# Substitutions in a minibinder against BcsD

The target was the cellulose biosynthesis protein BcsD from Rheinheimera.

Target sequence: MTDMTDITTDYFFRQQTKAAWVPFIRAFVAEIAQTAGEAGADSFLRQIGKRLAADYPLAQYNSIDELERSMNVVLQELQWGWLRIQVLDSSLMLKHGAFPLPSYGNEQQQRFEARLFSALLEGLYQSWLLALGGKPDVQVRVKTAEAGGVFEFVYGKSRLAHSGRSPGFL

Starting binder sequence: SMSEAERRGLSLQQIFIILVVESLDDLTDEERRAAARELIAEYRAKGPGATPQDRRDLEFARALLREVEERMA

Folding the sequences together gives this model.
Amino acid sequence: MTDMTDITTDYFFRQQTKAAWVPFIRAFVAEIAQTAGEAGADSFLRQIGKRLAADYPLAQYNSIDELERSMNVVLQELQWGWLRIQVLDSSLMLKHGAFPLPSYGNEQQQRFEARLFSALLEGLYQSWLLALGGKPDVQVRVKTAEAGGVFEFVYGKSRLAHSGRSPGFL
Amino acid sequence: SMSEAERRGLSLQQIFIILVVESLDDLTDEERRAAARELIAEYRAKGPGATPQDRRDLEFARALLREVEERMA
Repeated sequence: MTDMTDITTDYFFRQQTKAAWVPFIRAFVAEIAQTAGEAGADSFLRQIGKRLAADYPLAQYNSIDELERSMNVVLQELQWGWLRIQVLDSSLMLKHGAFPLPSYGNEQQQRFEARLFSALLEGLYQSWLLALGGKPDVQVRVKTAEAGGVFEFVYGKSRLAHSGRSPGFL
Repeated sequence: SMSEAERRGLSLQQIFIILVVESLDDLTDEERRAAARELIAEYRAKGPGATPQDRRDLEFARALLREVEERMA
């Protein structure tokens, strides 16, 4: 009885809490960008991603399948969607779907928010991979970031001048 | 070269080593050799404190260095 009541109460609390915080989140990221500039906002969100990786550490596994599963356990708990990892010749492609961003408001606002939360996800994935033995000179960088789409990140080593996969080129 | 199924069969640490030595594009074999040598030096610096995993990773890095050097010959 108590366990069933707790499960039901937790479900409704999670649903209500998500909706109630959306206007604050939108205002918060807009204010950060206005105050610190877009590069400052990217850096701040990336740092939040790093903090979340420390708050939700991964178990030590030795395969891509185990890594993918472990990351998805955390994303499911956060209700932040799903991850697929594709292993390429010289990189990993991280495909993140169903990240919860509003699909309403003007398109400029949606693109801005997708860009900022892609920076948060860069920080999250980069910090997780570092903790598992990834090297600092191998970086997670966004390739595609669109509300309602799949966010794509490349994890790889490249000369900085050849990494032209900013959101502005997509 | 390797299929994606074969790449997924590598250990996570082997993948990390490959990504340090290789790049998204345009590294020369000289740059790959330098990266592999630097990584090997980092593993060797651990000395008696090296874990069994560190020793396996060192041997994998050495194998990659040999492949790069064979390509340069």

Every structure and effect reported here came from a computational prediction, and none was measured.

1. The first candidate carried S23→N, in the loop after the binder's second helix, and predicted affinity was about level with the starting design, which remained the reference. Serine had only grazed target S90, K157 and S158. Asparagine rested against K157, a contact that apparently added little.

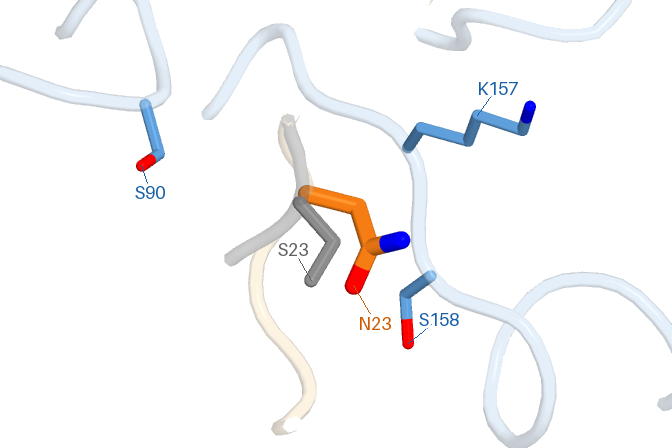
Binder S23→N beside target S90, K157 and S158, with the old side chain gray, the new one orange and target residues blue. These views use one predicted model apiece and draw its polar contacts as dashes; the text follows the consensus of the predictions, so the two can differ.

2. With E4→R in the first helix, predicted affinity hardly moved, and the reference stood. Glutamate had lain against target Q86 and V87 and hydrogen-bonded to the V87 backbone. Arginine instead contacted L88 and formed a salt bridge with D89, while binder R7 lost its own bridge to D89. One arginine seemed simply to take over from another.

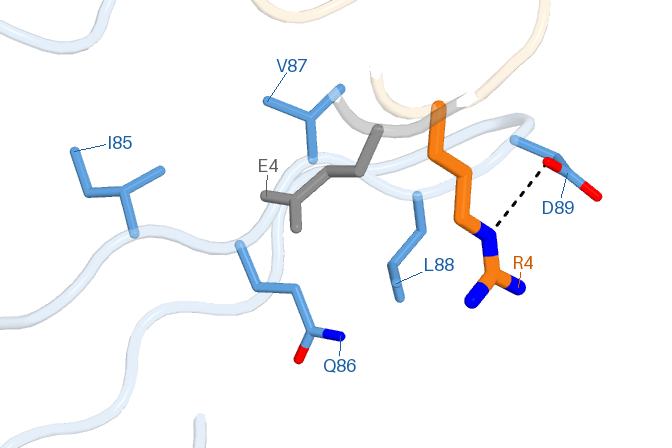
Binder E4→R with target Q86, V87, L88 and D89.

3. L19→E, in the second helix, decreased predicted affinity sharply and was discarded. Leucine had nestled against target S90, S91, V138 and Y155, whereas the glutamate variant could not be docked with confidence. Burying a charge beside valine and an aromatic ring means stripping away its water, a likely cause of the loss.

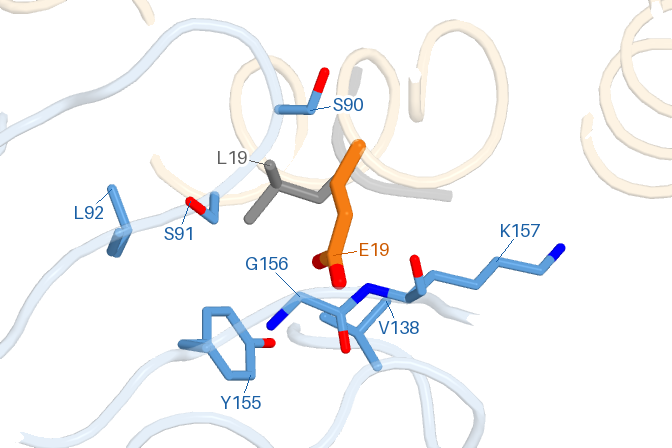
Binder L19→E, laid onto the reference's pose, with target S90, S91, V138 and Y155.

4. Earlier in the same helix, L12→D also caused a large decrease in predicted affinity and was dropped. Leucine had touched target L67 and L132 while its backbone hydrogen-bonded to that of N62. No reliable placement emerged with aspartate, whose short, charged side chain was probably a poor partner for two leucines.

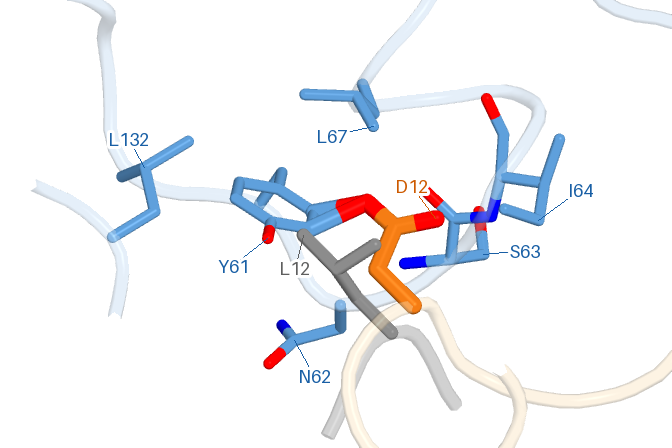
Binder L12→D with target N62, L67 and L132.

5. V20→A, also in the second helix, increased predicted affinity, and this candidate became the reference. Alanine kept both the contact with target K135 and the backbone hydrogen bond to K157. Elsewhere, binder R8 reached target I64, binder L19 reached L92, and the backbone of binder E22 hydrogen-bonded to H162. The smaller side chain may have let the helix settle more snugly.

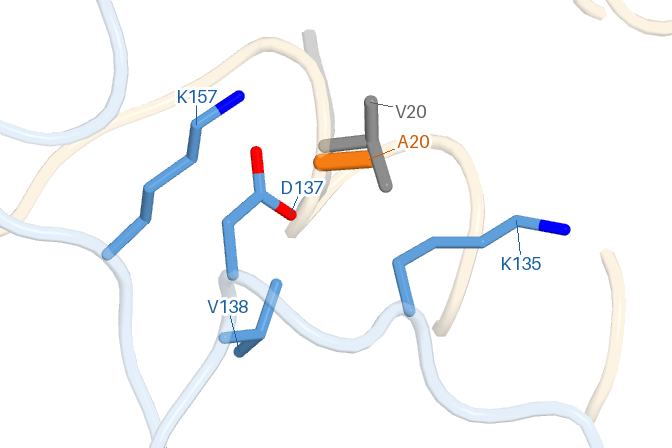
Binder V20→A with target K135, V138 and K157.

6. Predicted affinity decreased with L19→V, so leucine stayed. In the reference it lay against target S90, S91, L92 and Y155. Valine kept S91 and Y155 but exchanged the others for V138 and G156, and the binder lost contacts with H162. Although hydrophobic, valine is shorter and less suited to helices, so it probably filled this site less well.

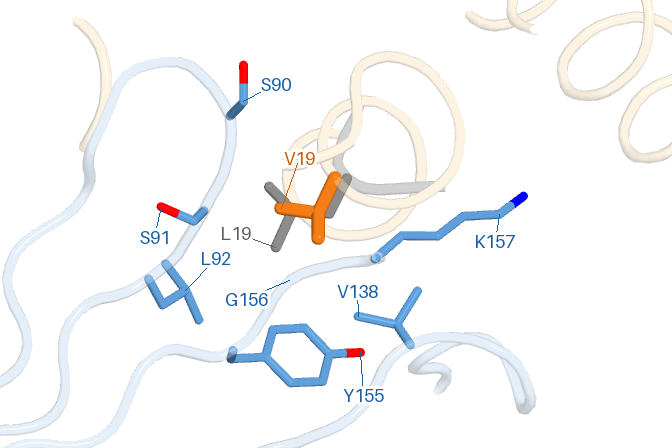
Binder L19→V with target S90, S91, L92, V138, Y155 and G156.

7. The second-helix substitution Q13→M left predicted affinity essentially unchanged and was not kept. Glutamine's hydrogen bond to the backbone of target L132 gave way to methionine resting on G133. Binder E22 and L27 also lost their contacts with target H162, which suggested that those were not essential.

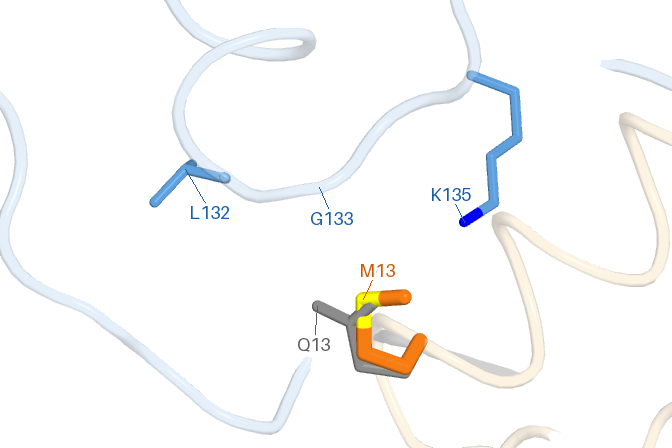
Binder Q13→M with target L132 and G133.

8. For L19→P, the decrease in predicted affinity was large, and the reference was retained. Leucine's fit against target S90, S91, L92 and Y155 gave way to a complex with no dependable arrangement. Proline lacks the backbone NH that a helix uses for hydrogen bonding, so it may have distorted the helix as well as removing leucine's reach.

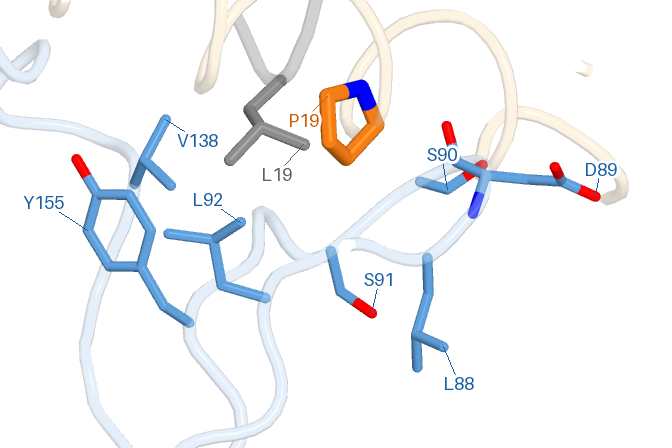
Binder L19→P, laid onto the reference's pose, with target S90, S91, L92 and Y155.

9. D25→F, in the loop after the second helix, decreased predicted affinity steeply and was set aside. Aspartate had lain against target R159 and hydrogen-bonded to its backbone. Phenylalanine spread across K157, S158 and R159 without that bond, and binder Y43 lost a hydrogen bond to target K135. Broader contact apparently could not replace a small, acidic side chain on this positively charged loop.

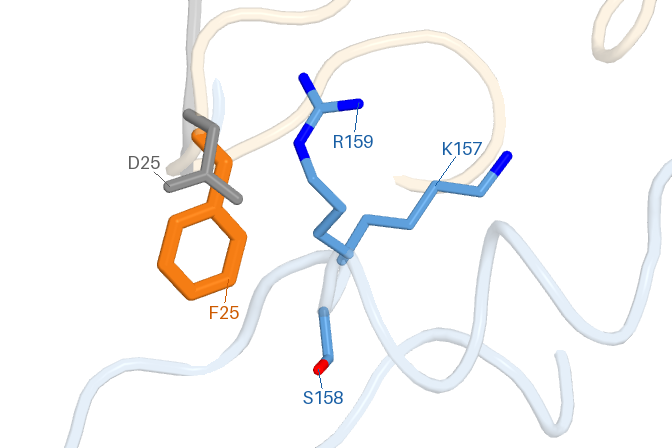
Binder D25→F with target K157, S158 and R159.

10. The next candidate, D25→H, likewise showed a large decrease in predicted affinity, and aspartate was retained. Histidine only brushed target R159, and the same hydrogen bonds disappeared. Since histidine is polar, polarity alone seemed insufficient, and aspartate's charge or compact shape probably mattered.

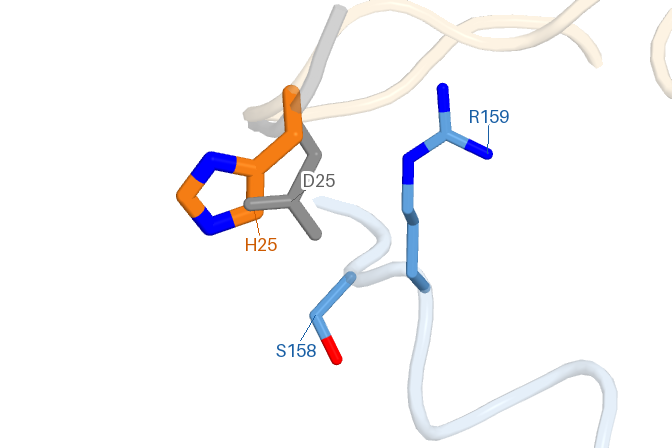
Binder D25→H with target S158 and R159.

11. L12→A decreased predicted affinity and was not carried forward. Alanine preserved the backbone hydrogen bond with target N62 and touched Y61, but it no longer reached L67. Together with the aspartate result, this suggested that position 12 needed a nonpolar side chain of some length.

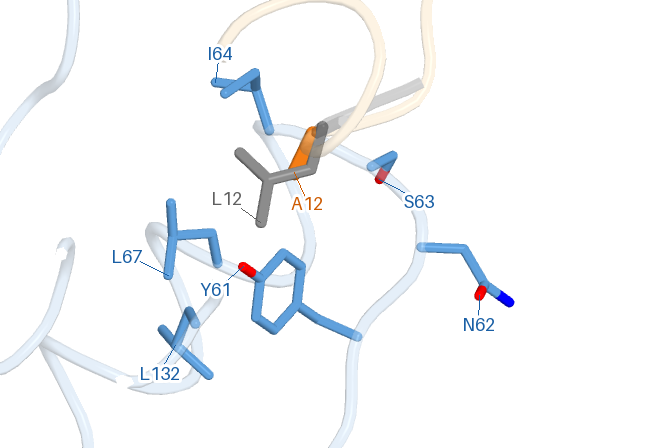
Binder L12→A with target Y61, N62 and L67.

12. Adding a hydroxyl through F16→Y, in the second helix, decreased predicted affinity greatly, so phenylalanine stayed. Its ring had sat against target L129, L132, G133, G134 and Y155. Tyrosine hydrogen-bonded to the L129 backbone but gave up the packing against both leucines, and binder R7 and R8 lost contacts with target V87. The pocket probably had too little room for the hydroxyl, even with a bonding partner available.

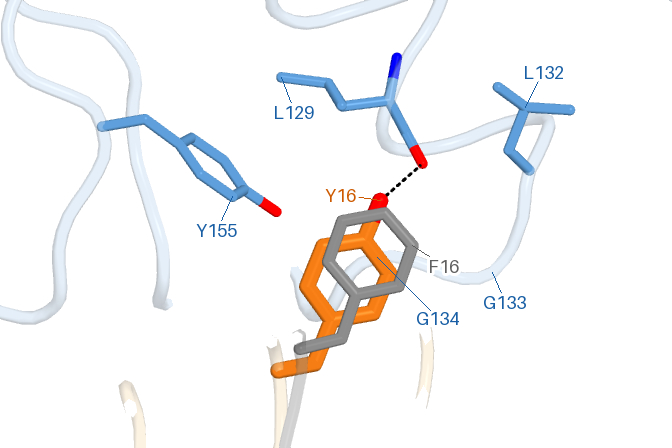
Binder F16→Y with target L129, L132, G133, G134 and Y155.

13. S23→G produced a large increase in predicted affinity and joined V20→A in the new reference. Serine had by then been hydrogen-bonding to the backbone of target K157, whereas glycine only skimmed S90 and K157. The gains lay elsewhere, as binder D26 hydrogen-bonded to target S158 and binder L12 contacted N62 and I64, although binder R8 and E22 lost contacts. Glycine allows backbone angles that are difficult for serine or asparagine, which may have helped the loop fit.

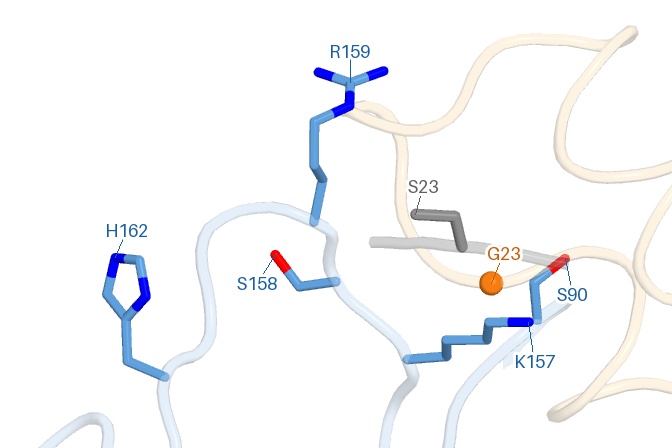
Binder S23→G with target S90, K157 and S158.

14. With G23→H, predicted affinity decreased sharply, and glycine was kept. Histidine pressed on target K157, but binder D26 lost its bond to S158, binder L12 lost I64, and binder L19 lost V138. Of the four residues seen here, glycine fared best, so flexibility or clearance seemed to count for more than direct contact.

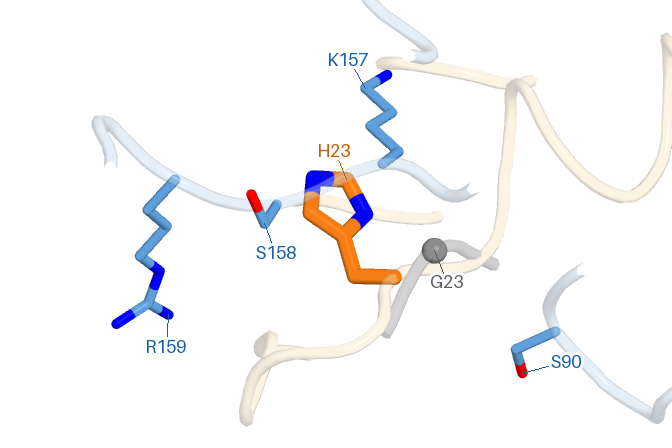
Binder G23→H with target S90, K157 and S158.

15. The candidate with L12→F showed decreased predicted affinity and did not replace the reference. Leucine had contacted target N62, I64 and L67. Phenylalanine kept the backbone bond to N62 and lay along Y61 through I64, but it missed L67, as alanine had. Leucine's shape, beyond its hydrophobicity, therefore appeared to matter.

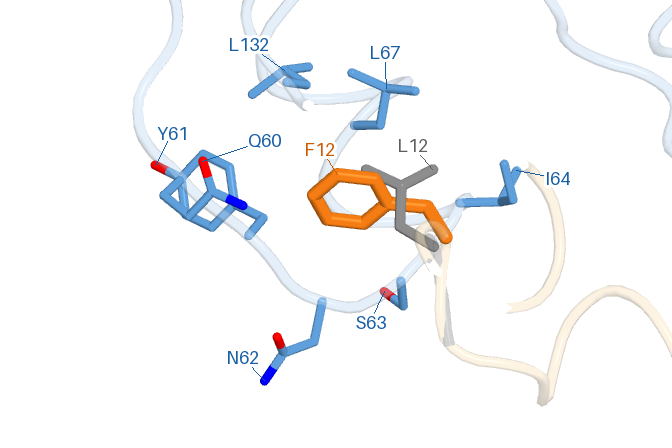
Binder L12→F with target Y61, N62, S63, I64 and L67.

16. E22→L, at the end of the second helix, decreased predicted affinity and was not adopted. Both side chains made only glancing contact with target S90, so the local contacts did not explain the result. Other contacts shifted, with binder L12 trading target I64 for L132, binder L19 losing L92, and binder A20 losing its backbone bond to K157.

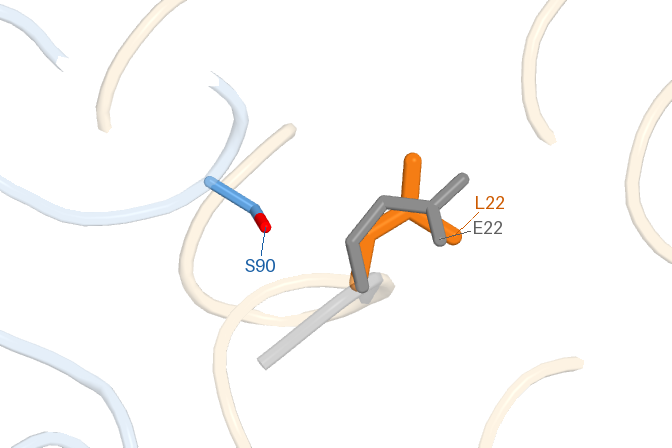
Binder E22→L with target S90.

The best design was candidate 13, carrying V20→A + S23→G. Its interface was modelled with confidence, and its predicted affinity was far above that of the starting design.

Final binder sequence: SMSEAERRGLSLQQIFIILAVEGLDDLTDEERRAAARELIAEYRAKGPGATPQDRRDLEFARALLREVEERMA

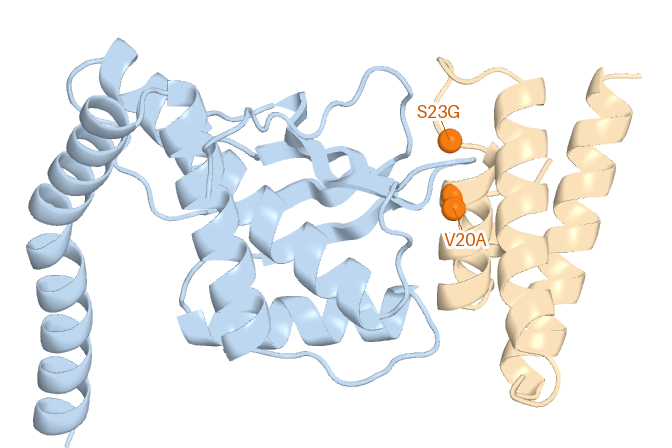
The whole final complex, with the target pale blue, the binder pale orange and the positions changed from the start shown as orange spheres.

The predictions favored a closely fitted nonpolar face on the binder's second helix. This meant leucine at 12 against target I64 and L67, phenylalanine at 16 against L129, L132 and Y155, and leucine at 19 against L92, V138 and Y155. Nearby they favored small residues, with alanine at 20 and glycine at 23. Aspartate was preferred at 25, although in the final model it was binder D26 that hydrogen-bonded to target S158, R159 and L160. Salt bridges flanked this core, from binder R7 to target D89, R8 to D65 and E68, and E31 to R159, but those binder residues were never varied. Positions 4 and 13 each tolerated the one alternative tried.

The predictions argued against acidic residues or changes of shape at 12 and 19, proline at 19, tyrosine at 16, leucine at 22, and ring-bearing side chains at 23 or 25. Both increases in predicted affinity came from removing atoms, which suggested that this target favored a binder with room to settle against it.